Student: The target is a DUF695 domain-containing protein from Hymenobacteraceae: MAQSSNLAHLKALLTEEDTWTMAEGESSGTPFFLRFRPHLQDFVNTQQYTKRLIILWNYTSEDDYLFPTPEDADVMADVEEKLIEKLEEEAQTVLAFVYTGQDRREWHWYTTDVAAAQEQLNEALHQFDQLPLELTVEEDADWDQYLSILESMEDAEDEEASEEEK

The starting nanobody, numbered sequentially along its chain, is: QVQLQESGGGLVQAGDSLRLSCTTSGSIYVNLAMGWFRQAPGEEREFGASIRYSGSTNYADSVKGRFTISRDNAKNTVYLQMNSLKAEDTAVYYCAAGIIIVRRKSLEPLYWGQGTQVTVSS

A model of the two together, with the target as the first chain:
């Protein structure tokens, strides 16, 4: 449960102290990339953000790398901006990472209240034509998926440091 | 305001088939999963079937093989085809729209219809 001062801190992490990192990978022989916020430990520590809300966009790629077309990518950027504006009000829901590859984009949010998040999501999207977005949820109270991304990045950095020492 | 309206309920004989429909109206800007629940007299409302926007389906064991859920996304309509009906299928059938919990493959309803009565006589 957040107090007013704790809430102000959480909100600052999403605004003036916000940062994003990108990583690339490969799955089943095709590339993907992750964009993620590496600094969300204080959200994990509240134990209030127990549901991972997943917004899925299944797109049709026009290349061998299976990434979105420029037109789709532009719409996705506009959608993401509006969703962040609306869903992150009062730090109720926070975007943790975004997966792109293999004909899909997944926005992964952690939320304190799925029903409230869905209402805010619907309000945010009313200005767009109907989009091929689907909503699912996972119980992820320990933030296992988010933390596994951070561990993967730390492991890669440690390997690079060890090679430089040799 | 999202509203769900069921139709197609009624009185049928055991062994008959019946098709329920549910149409979604109102401003829906994110595509939800749809499903059917039922409530027999004196019992709790129970899950029957669900279908994701993508078309993936899930069924309760009690109806698997006899009931088929389908959807027409262009018409915002979901259907429940009920075959080989039994007296124990007598219930109020509720349409629901909501979010799939992926690991459990269960539908978490956010919106409900008013319900339609299905009565199966011997």
């Amino acid at each position: 449960m957040a107090q007013s001062s704790n809430l102000a801190h959480l909100k600052a992490l999403l605004t003036e102290e916000d940062t994003w990192t990108m990583a690339e990978g490969e799955s089943s022989g095709t590339p993907f990339f992750l964009r993620f916020r590496p600094h969300l430990q204080d959200f994990v520590n509240t134990q209030q953000y127990t549901k991972r809300l997943i917004i899925l966009w299944n797109y049709t790629s026009e290349d061998d790398y299976l990434f979105p077309t420029p037109e789709d990518a532009d719409v996705m950027a506009d959608v993401e901006e509006k969703l962040i504006e609306k869903l992150e009000e009062e730090a109720q829901t926070v975007l943790a990472f975004v997966y792109t590859g293999q004909d899909r984009r997944e926005w992964h949010w952690y939320t304190t209240d799925v029903a409230a998040a869905q209402e805010q999501l619907n309000e945010a999207l009313h200005q767009f034509d109907q989009l091929p977005l689907e909503l699912t949820v996972e119980e992820d109270a320990d933030w296992d998926q988010y933390l596994s991304i951070l561990e993967s990045m730390e492991d890669a950095e440690d390997e690079e440091a060890s090679e430089e020492e040799k | 305001q999202v509203q769900l309206q069921e139709s197609g309920g009624g009185l049928v004989q055991a062994g008959d088939s019946l098709r329920l429909s549910c149409t979604t109206s109102g401003s829906i800007y994110v595509n939800l999963a749809m499903g059917w629940f039922r409530q027999a007299p004196g019992e709790e409302r129970e899950f029957g079937a669900s279908i994701r926007y993508s078309g993936s389906t899930n069924y309760a064991d009690s109806v698997k093989g006899r009931f088929t859920i389908s959807r027409d996304n262009a018409k915002n309509t979901v259907y429940l085809q009920m075959n080989s009906l039994k007296a124990e299928d007598t219930a109020v059938y509720y349409c629901a729209a909501g979010i799939i919990i992926v690991r459990r493959k269960s539908l978490e309803p956010l919106y409900w219809g008013q319900g339609t009565q299905v009565t199966v006589s011997s």

Tutor: Every structure and binding verdict here is a prediction from a modeled interface, not a measurement.

Student: Give me a call on Arg52His in the binder's CDR2: keep, cut, or indifferent?

Tutor: Cut; predicted binding worsens. Arg52 lies against the target's Glu134 and forms a salt bridge with it. Histidine is shorter and mostly uncharged, so it probably cannot sustain that pairing, though the variant has no reliable pose to inspect.

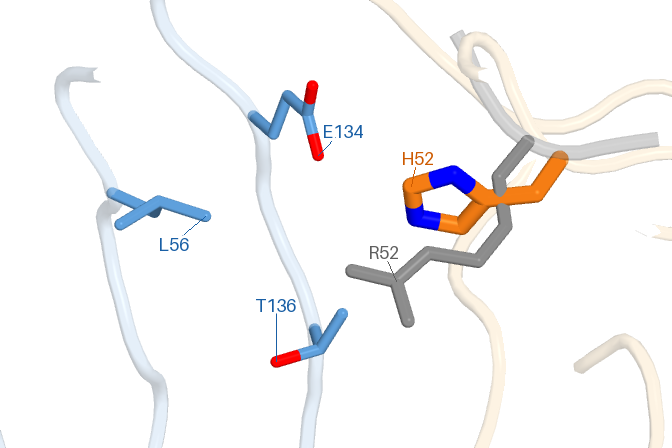
Arg52His near the target's Leu56, Glu134 and Thr136, with the old side chain gray, the new one orange and target residues blue. These views use one predicted model apiece and draw its polar contacts as dashes; the discussion ignores those that don't recur across predictions.

Student: True or false: Asn31Ala in CDR1 would boost predicted affinity.

Tutor: False; predicted affinity goes down. Asn31 hydrogen-bonds to the target's Gln130 and to the backbone of Leu131 and Leu133. The new pose is uncertain, but a lone methyl group likely offers this loop too little in exchange.

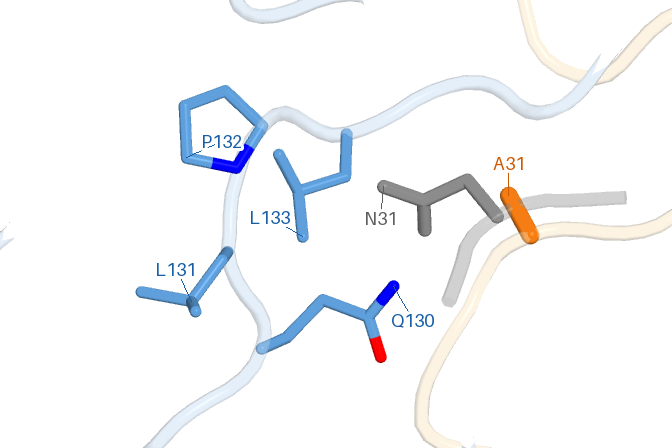
Asn31Ala beside target residues Gln130 to Leu133.

Student: Up, down, or flat: modeled binding after Asn31Arg with Ile101Asn and Val102Arg in CDR3?

Tutor: Up, so this becomes the template. Arg31 gives up asparagine's side-chain hydrogen bonds but stretches along the target's Pro132, Leu133 and Glu134. Asn101 trades isoleucine's contact with target Val137 for a hydrogen bond to Glu139. Arg102 keeps valine's contacts with target Thr136 and the Val137 backbone, and adds Ile54. Extra positive charge may suit this acidic stretch, but no single replacement can take the credit.

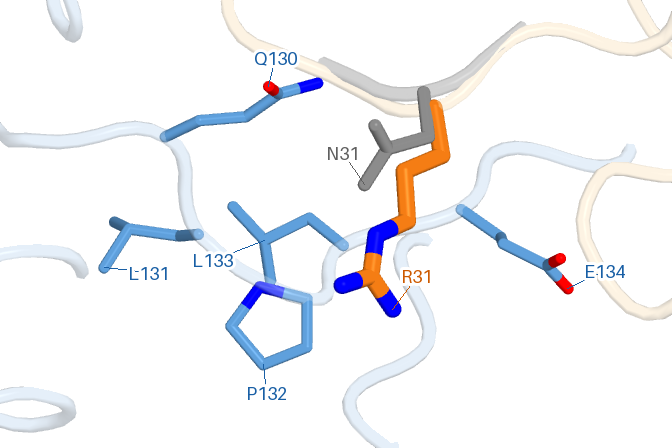
Asn31Arg beside target residues Gln130 to Glu134.

Student: I'm tempted to drop Ile100Tyr in CDR3. Would that mean missing a better predicted binder?

Tutor: Yes, keep it as the template; it is predicted to bind better. Both residues pair backbone to backbone with the target's Val137, but tyrosine also rests on Thr136. The binder's Arg31 gains a backbone bond to target Leu135, and Asn101 now touches Val137. The broad ring may help seat both loops along this strand.

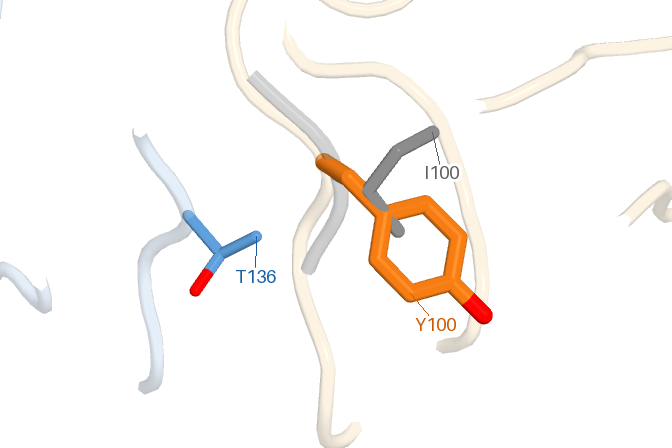
Ile100Tyr next to the target's Thr136.

Student: Keep, cut, or indifferent on Leu110Thr, further along CDR3?

Tutor: Cut; computed binding worsens. Leu110 covers Ala115 and Gln118 on a target helix. Threonine hydrogen-bonds to Gln118 but leaves Ala115. The binder also loses Tyr111's hydrogen bond to Gln118 and Glu108's salt bridge to target Lys51. One new polar contact apparently cannot repay those losses.

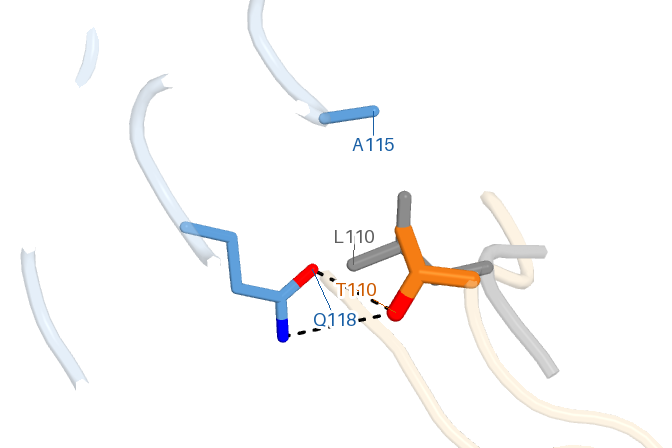
Leu110Thr facing the target's Ala115 and Gln118.

Student: True or false: Arg31Tyr, Tyr100Gln and Tyr111Ser together would raise modeled affinity.

Tutor: False; it falls sharply, and no dependable pose emerges. The variant changes the arginine lying along the target's Pro132 to Glu134, the ring on Thr136 and a hydrogen-bond partner of Gln118. Any of the three could be responsible.

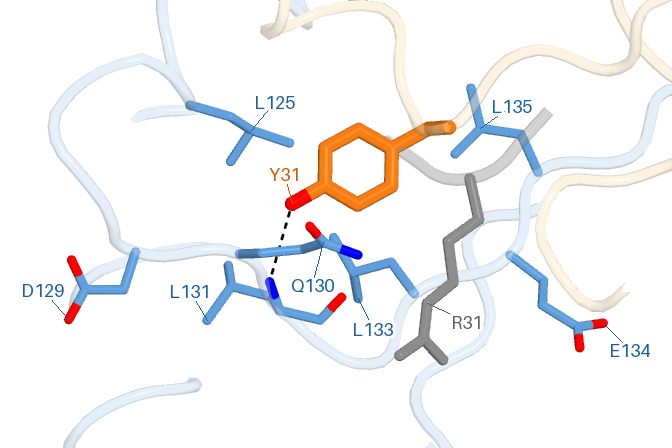
Arg31Tyr among target residues including Leu131, Leu133, Glu134 and Leu135.

Student: Up, down, or flat: predicted binding after Ile99Phe in CDR3?

Tutor: Far down. Ile99 sits against the target's Leu135, Thr136 and Val137, right beside the backbone pairing. A rigid phenyl ring may crowd the two chains apart, although the model cannot place this variant with confidence.

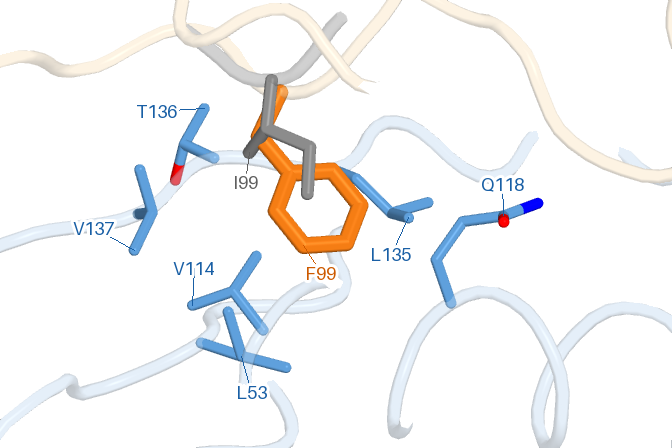
Ile99Phe amid the target's Val114, Gln118 and Leu135 to Val137.

Student: Would dropping Asn101Leu from the panel mean missing a better binder?

Tutor: No, drop it; predicted binding declines steeply, with no trustworthy pose. Asn101 touches the target's Val137 and hydrogen-bonds to Glu139, a bond leucine's side chain cannot make. Yet the starting design holds a pose with isoleucine here, so shape or the changed neighbors may matter alongside polarity.

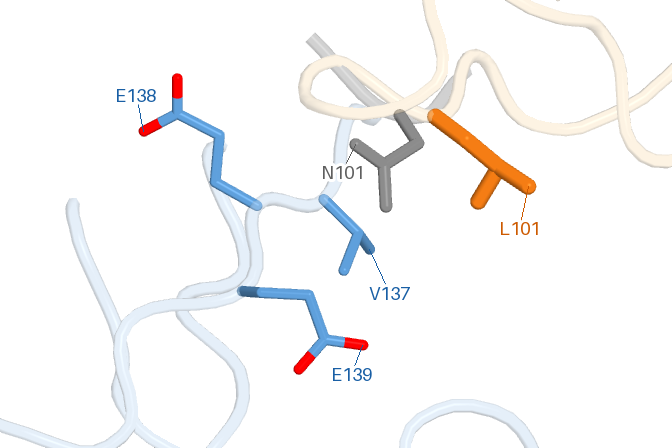
Asn101Leu near the target's Val137, Glu138 and Glu139.

Student: What's your call on Tyr111Ile, at the end of CDR3?

Tutor: Cut; modeled binding is much worse. Tyr111 hydrogen-bonds to the target's Gln118, and isoleucine has no polar side-chain group to substitute. The ring might also support the binder's own loop, but the pose is too uncertain to tell.

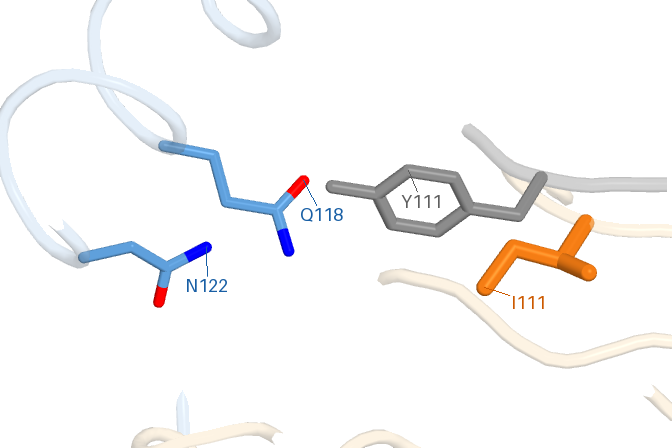
Tyr111Ile near the target's Gln118 and Asn122.

Student: True or false: Ile99Ala would boost computed affinity.

Tutor: True, it goes up, and this is the new template. Alanine still touches the target's Leu135, Thr136 and Val137, and its backbone now hydrogen-bonds to Gln118. The binder's Tyr100 gains a backbone bond to target Leu135, Leu32 meets that same residue, and Val30 shifts from Glu134 to Leu125. Arg102 loses its side-chain contacts. Together with the phenylalanine result, this suggests a tight spot where less bulk lets the chains settle closer.

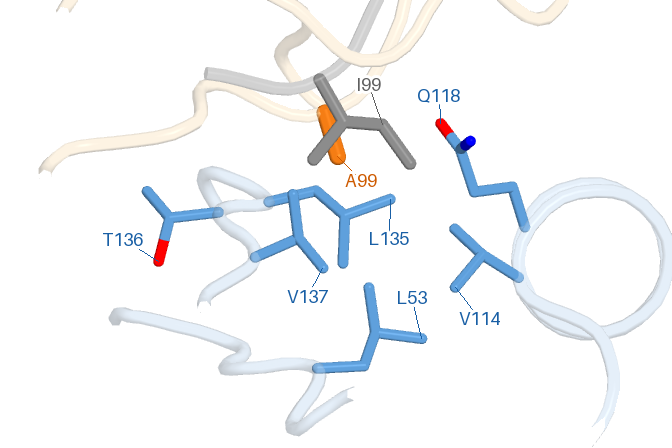
Ile99Ala amid the target's Val114, Gln118 and Leu135 to Val137.

Student: Up, down, or flat: expected binding after going back with Tyr100Ile?

Tutor: Down, by a lot. Isoleucine keeps the backbone bonds to the target's Leu135 and Val137 but loses Thr136. Although the binder's Arg102 regains contacts, Val30 leaves target Leu125, and Arg31 no longer lies against Leu133 and Glu134. This again suggests that the ring helps position CDR1.

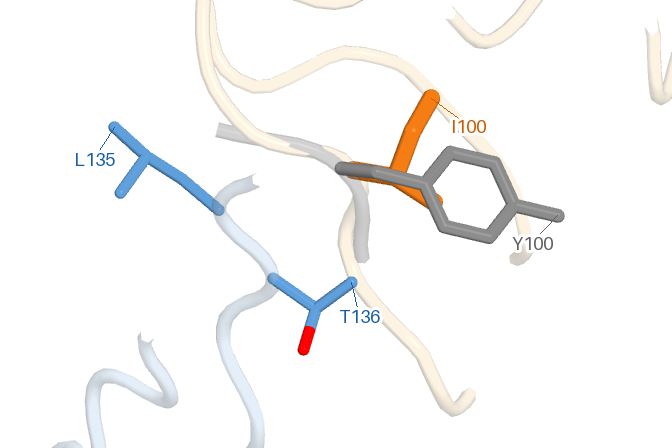
Tyr100Ile beside the target's Leu135 and Thr136.

Student: I'm tempted to skip Lys105Gly in CDR3. Would I miss a better binder?

Tutor: Yes, keep it; predicted binding improves, making this the template. Neither lysine nor glycine touches the target consistently, so the contacts don't explain the gain. Glycine might let the loop turn more easily, but that is conjecture.

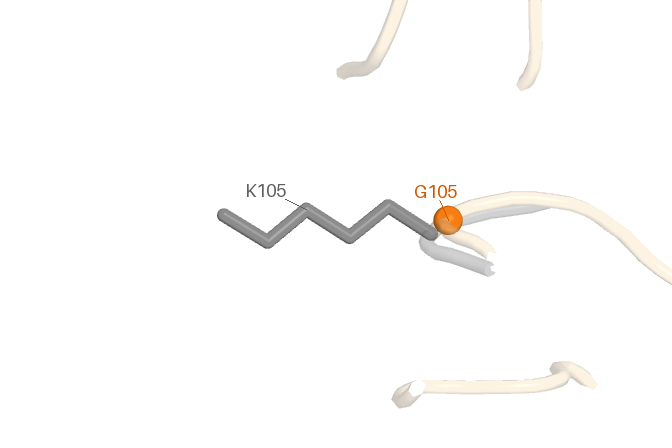
Lys105Gly, with no target residue close enough to be drawn.

Student: Keep, cut, or indifferent on Tyr29Lys and Arg31Lys in CDR1, combined with Leu110Trp?

Tutor: Cut; predicted binding is far worse, and the pose is unresolved. In the template, Tyr29 lies across the target's Asn122, Leu125 and His126, Arg31 follows Pro132 to Glu134, and Leu110 covers Ala115, Gln118 and Glu119. Losing a ring, shortening a charged side chain or adding bulk could each disturb the fit, and their effects cannot be separated.

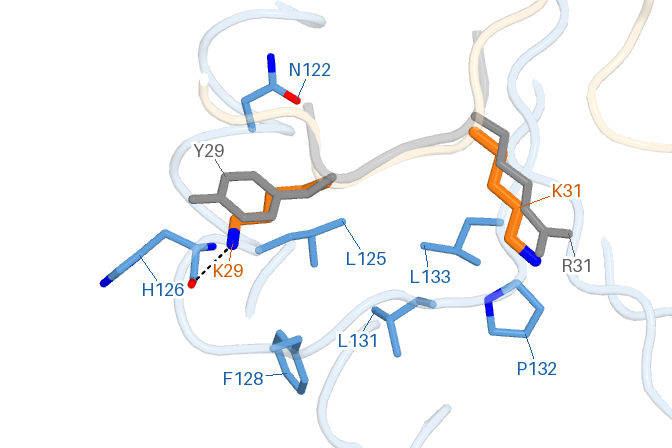
Tyr29Lys and Arg31Lys near the target's Asn122, Leu125, His126 and Leu131 to Leu133.

Student: True or false: Val30His in CDR1 would strengthen modeled binding.

Tutor: False; it weakens greatly. Val30 nestles among the target's Leu121, Leu125 and Leu133. Histidine keeps only Leu121 of these, touching Asn122 and Leu135 instead. The binder's Arg31 and Leu32 also lose their hold on target Leu135. A larger, polar ring seems ill suited to this greasy cluster, despite new contacts elsewhere.

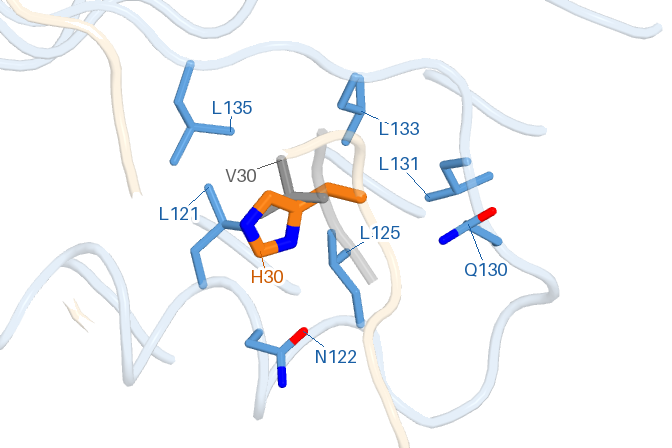
Val30His among target residues including Leu121, Asn122, Leu125, Leu133 and Leu135.

Student: Up, down, or flat: computed binding after Arg103Pro, Arg104Lys and Leu110His, all in CDR3?

Tutor: Sharply down. Arg103 and Arg104 form salt bridges with the target's Glu138 and Glu139, respectively. Proline merely touches Glu138, and lysine makes no lasting contact. His110 retains leucine's helix contacts and adds a hydrogen bond to target Glu119, while the binder's Val30 slips off Leu125 and Leu133. The lost salt bridges are plausible culprits, but no replacement is tested alone.

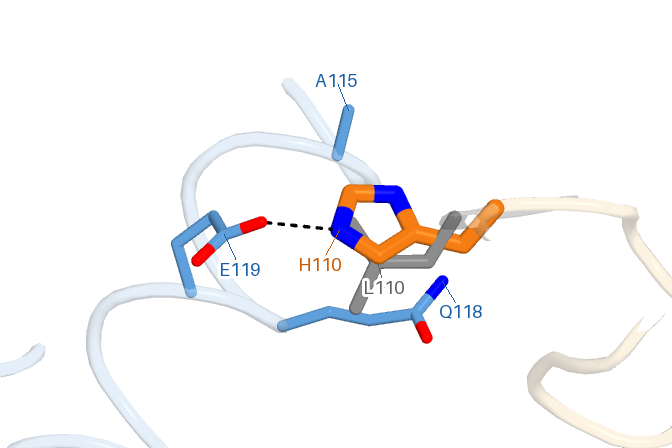
Leu110His facing the target's Ala115, Gln118 and Glu119.

Student: Which design comes out best overall?

Tutor: The template carrying Asn31Arg, Ile99Ala, Ile100Tyr, Ile101Asn, Val102Arg and Lys105Gly. It has a confidently modeled interface and is predicted to bind far better than the start: QVQLQESGGGLVQAGDSLRLSCTTSGSIYVRLAMGWFRQAPGEEREFGASIRYSGSTNYADSVKGRFTISRDNAKNTVYLQMNSLKAEDTAVYYCAAGAYNRRRGSLEPLYWGQGTQVTVSS

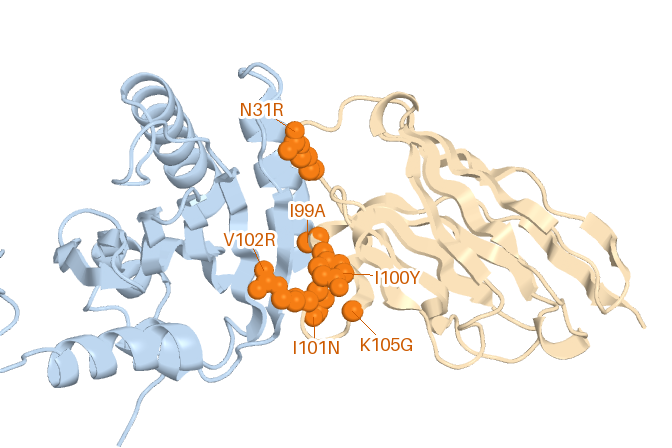
The final complex, with the target pale blue, the binder pale orange and side chains that differ from the start as orange spheres.

Student: So what does this target want from a binder?

Tutor: The predictions favor backbone pairing along the target's Leu133 to Val137, supplied by binder positions 31 and 100. Arginine at 31 belongs to the best combination, while tyrosine beats isoleucine at 100 in both comparisons. Beside them, a small alanine works best at 99, and glycine helps at 105 for unclear reasons.

Against the target's helix, they favor nonpolar contact: compact Val30 in the leucine cluster and Leu110 over Ala115. The best design also keeps Tyr29's ring on Leu125 and His126. Tyr111 is worth retaining, although its bond to Gln118 is absent from the final model.

The target's acidic residues appear to want charged or polar partners: binder Arg52 for Glu134, Arg103 for Glu138, and Arg104 and Asn101 for Glu139. The evidence for Tyr29, Arg103 and Arg104 comes only from contacts and combined replacements.

The predictions argue against bulk at binder position 99, histidine at 30 or 52, alanine at 31, leucine at 101, isoleucine at 111, and trading nonpolar coverage at 110 for threonine's hydrogen bond.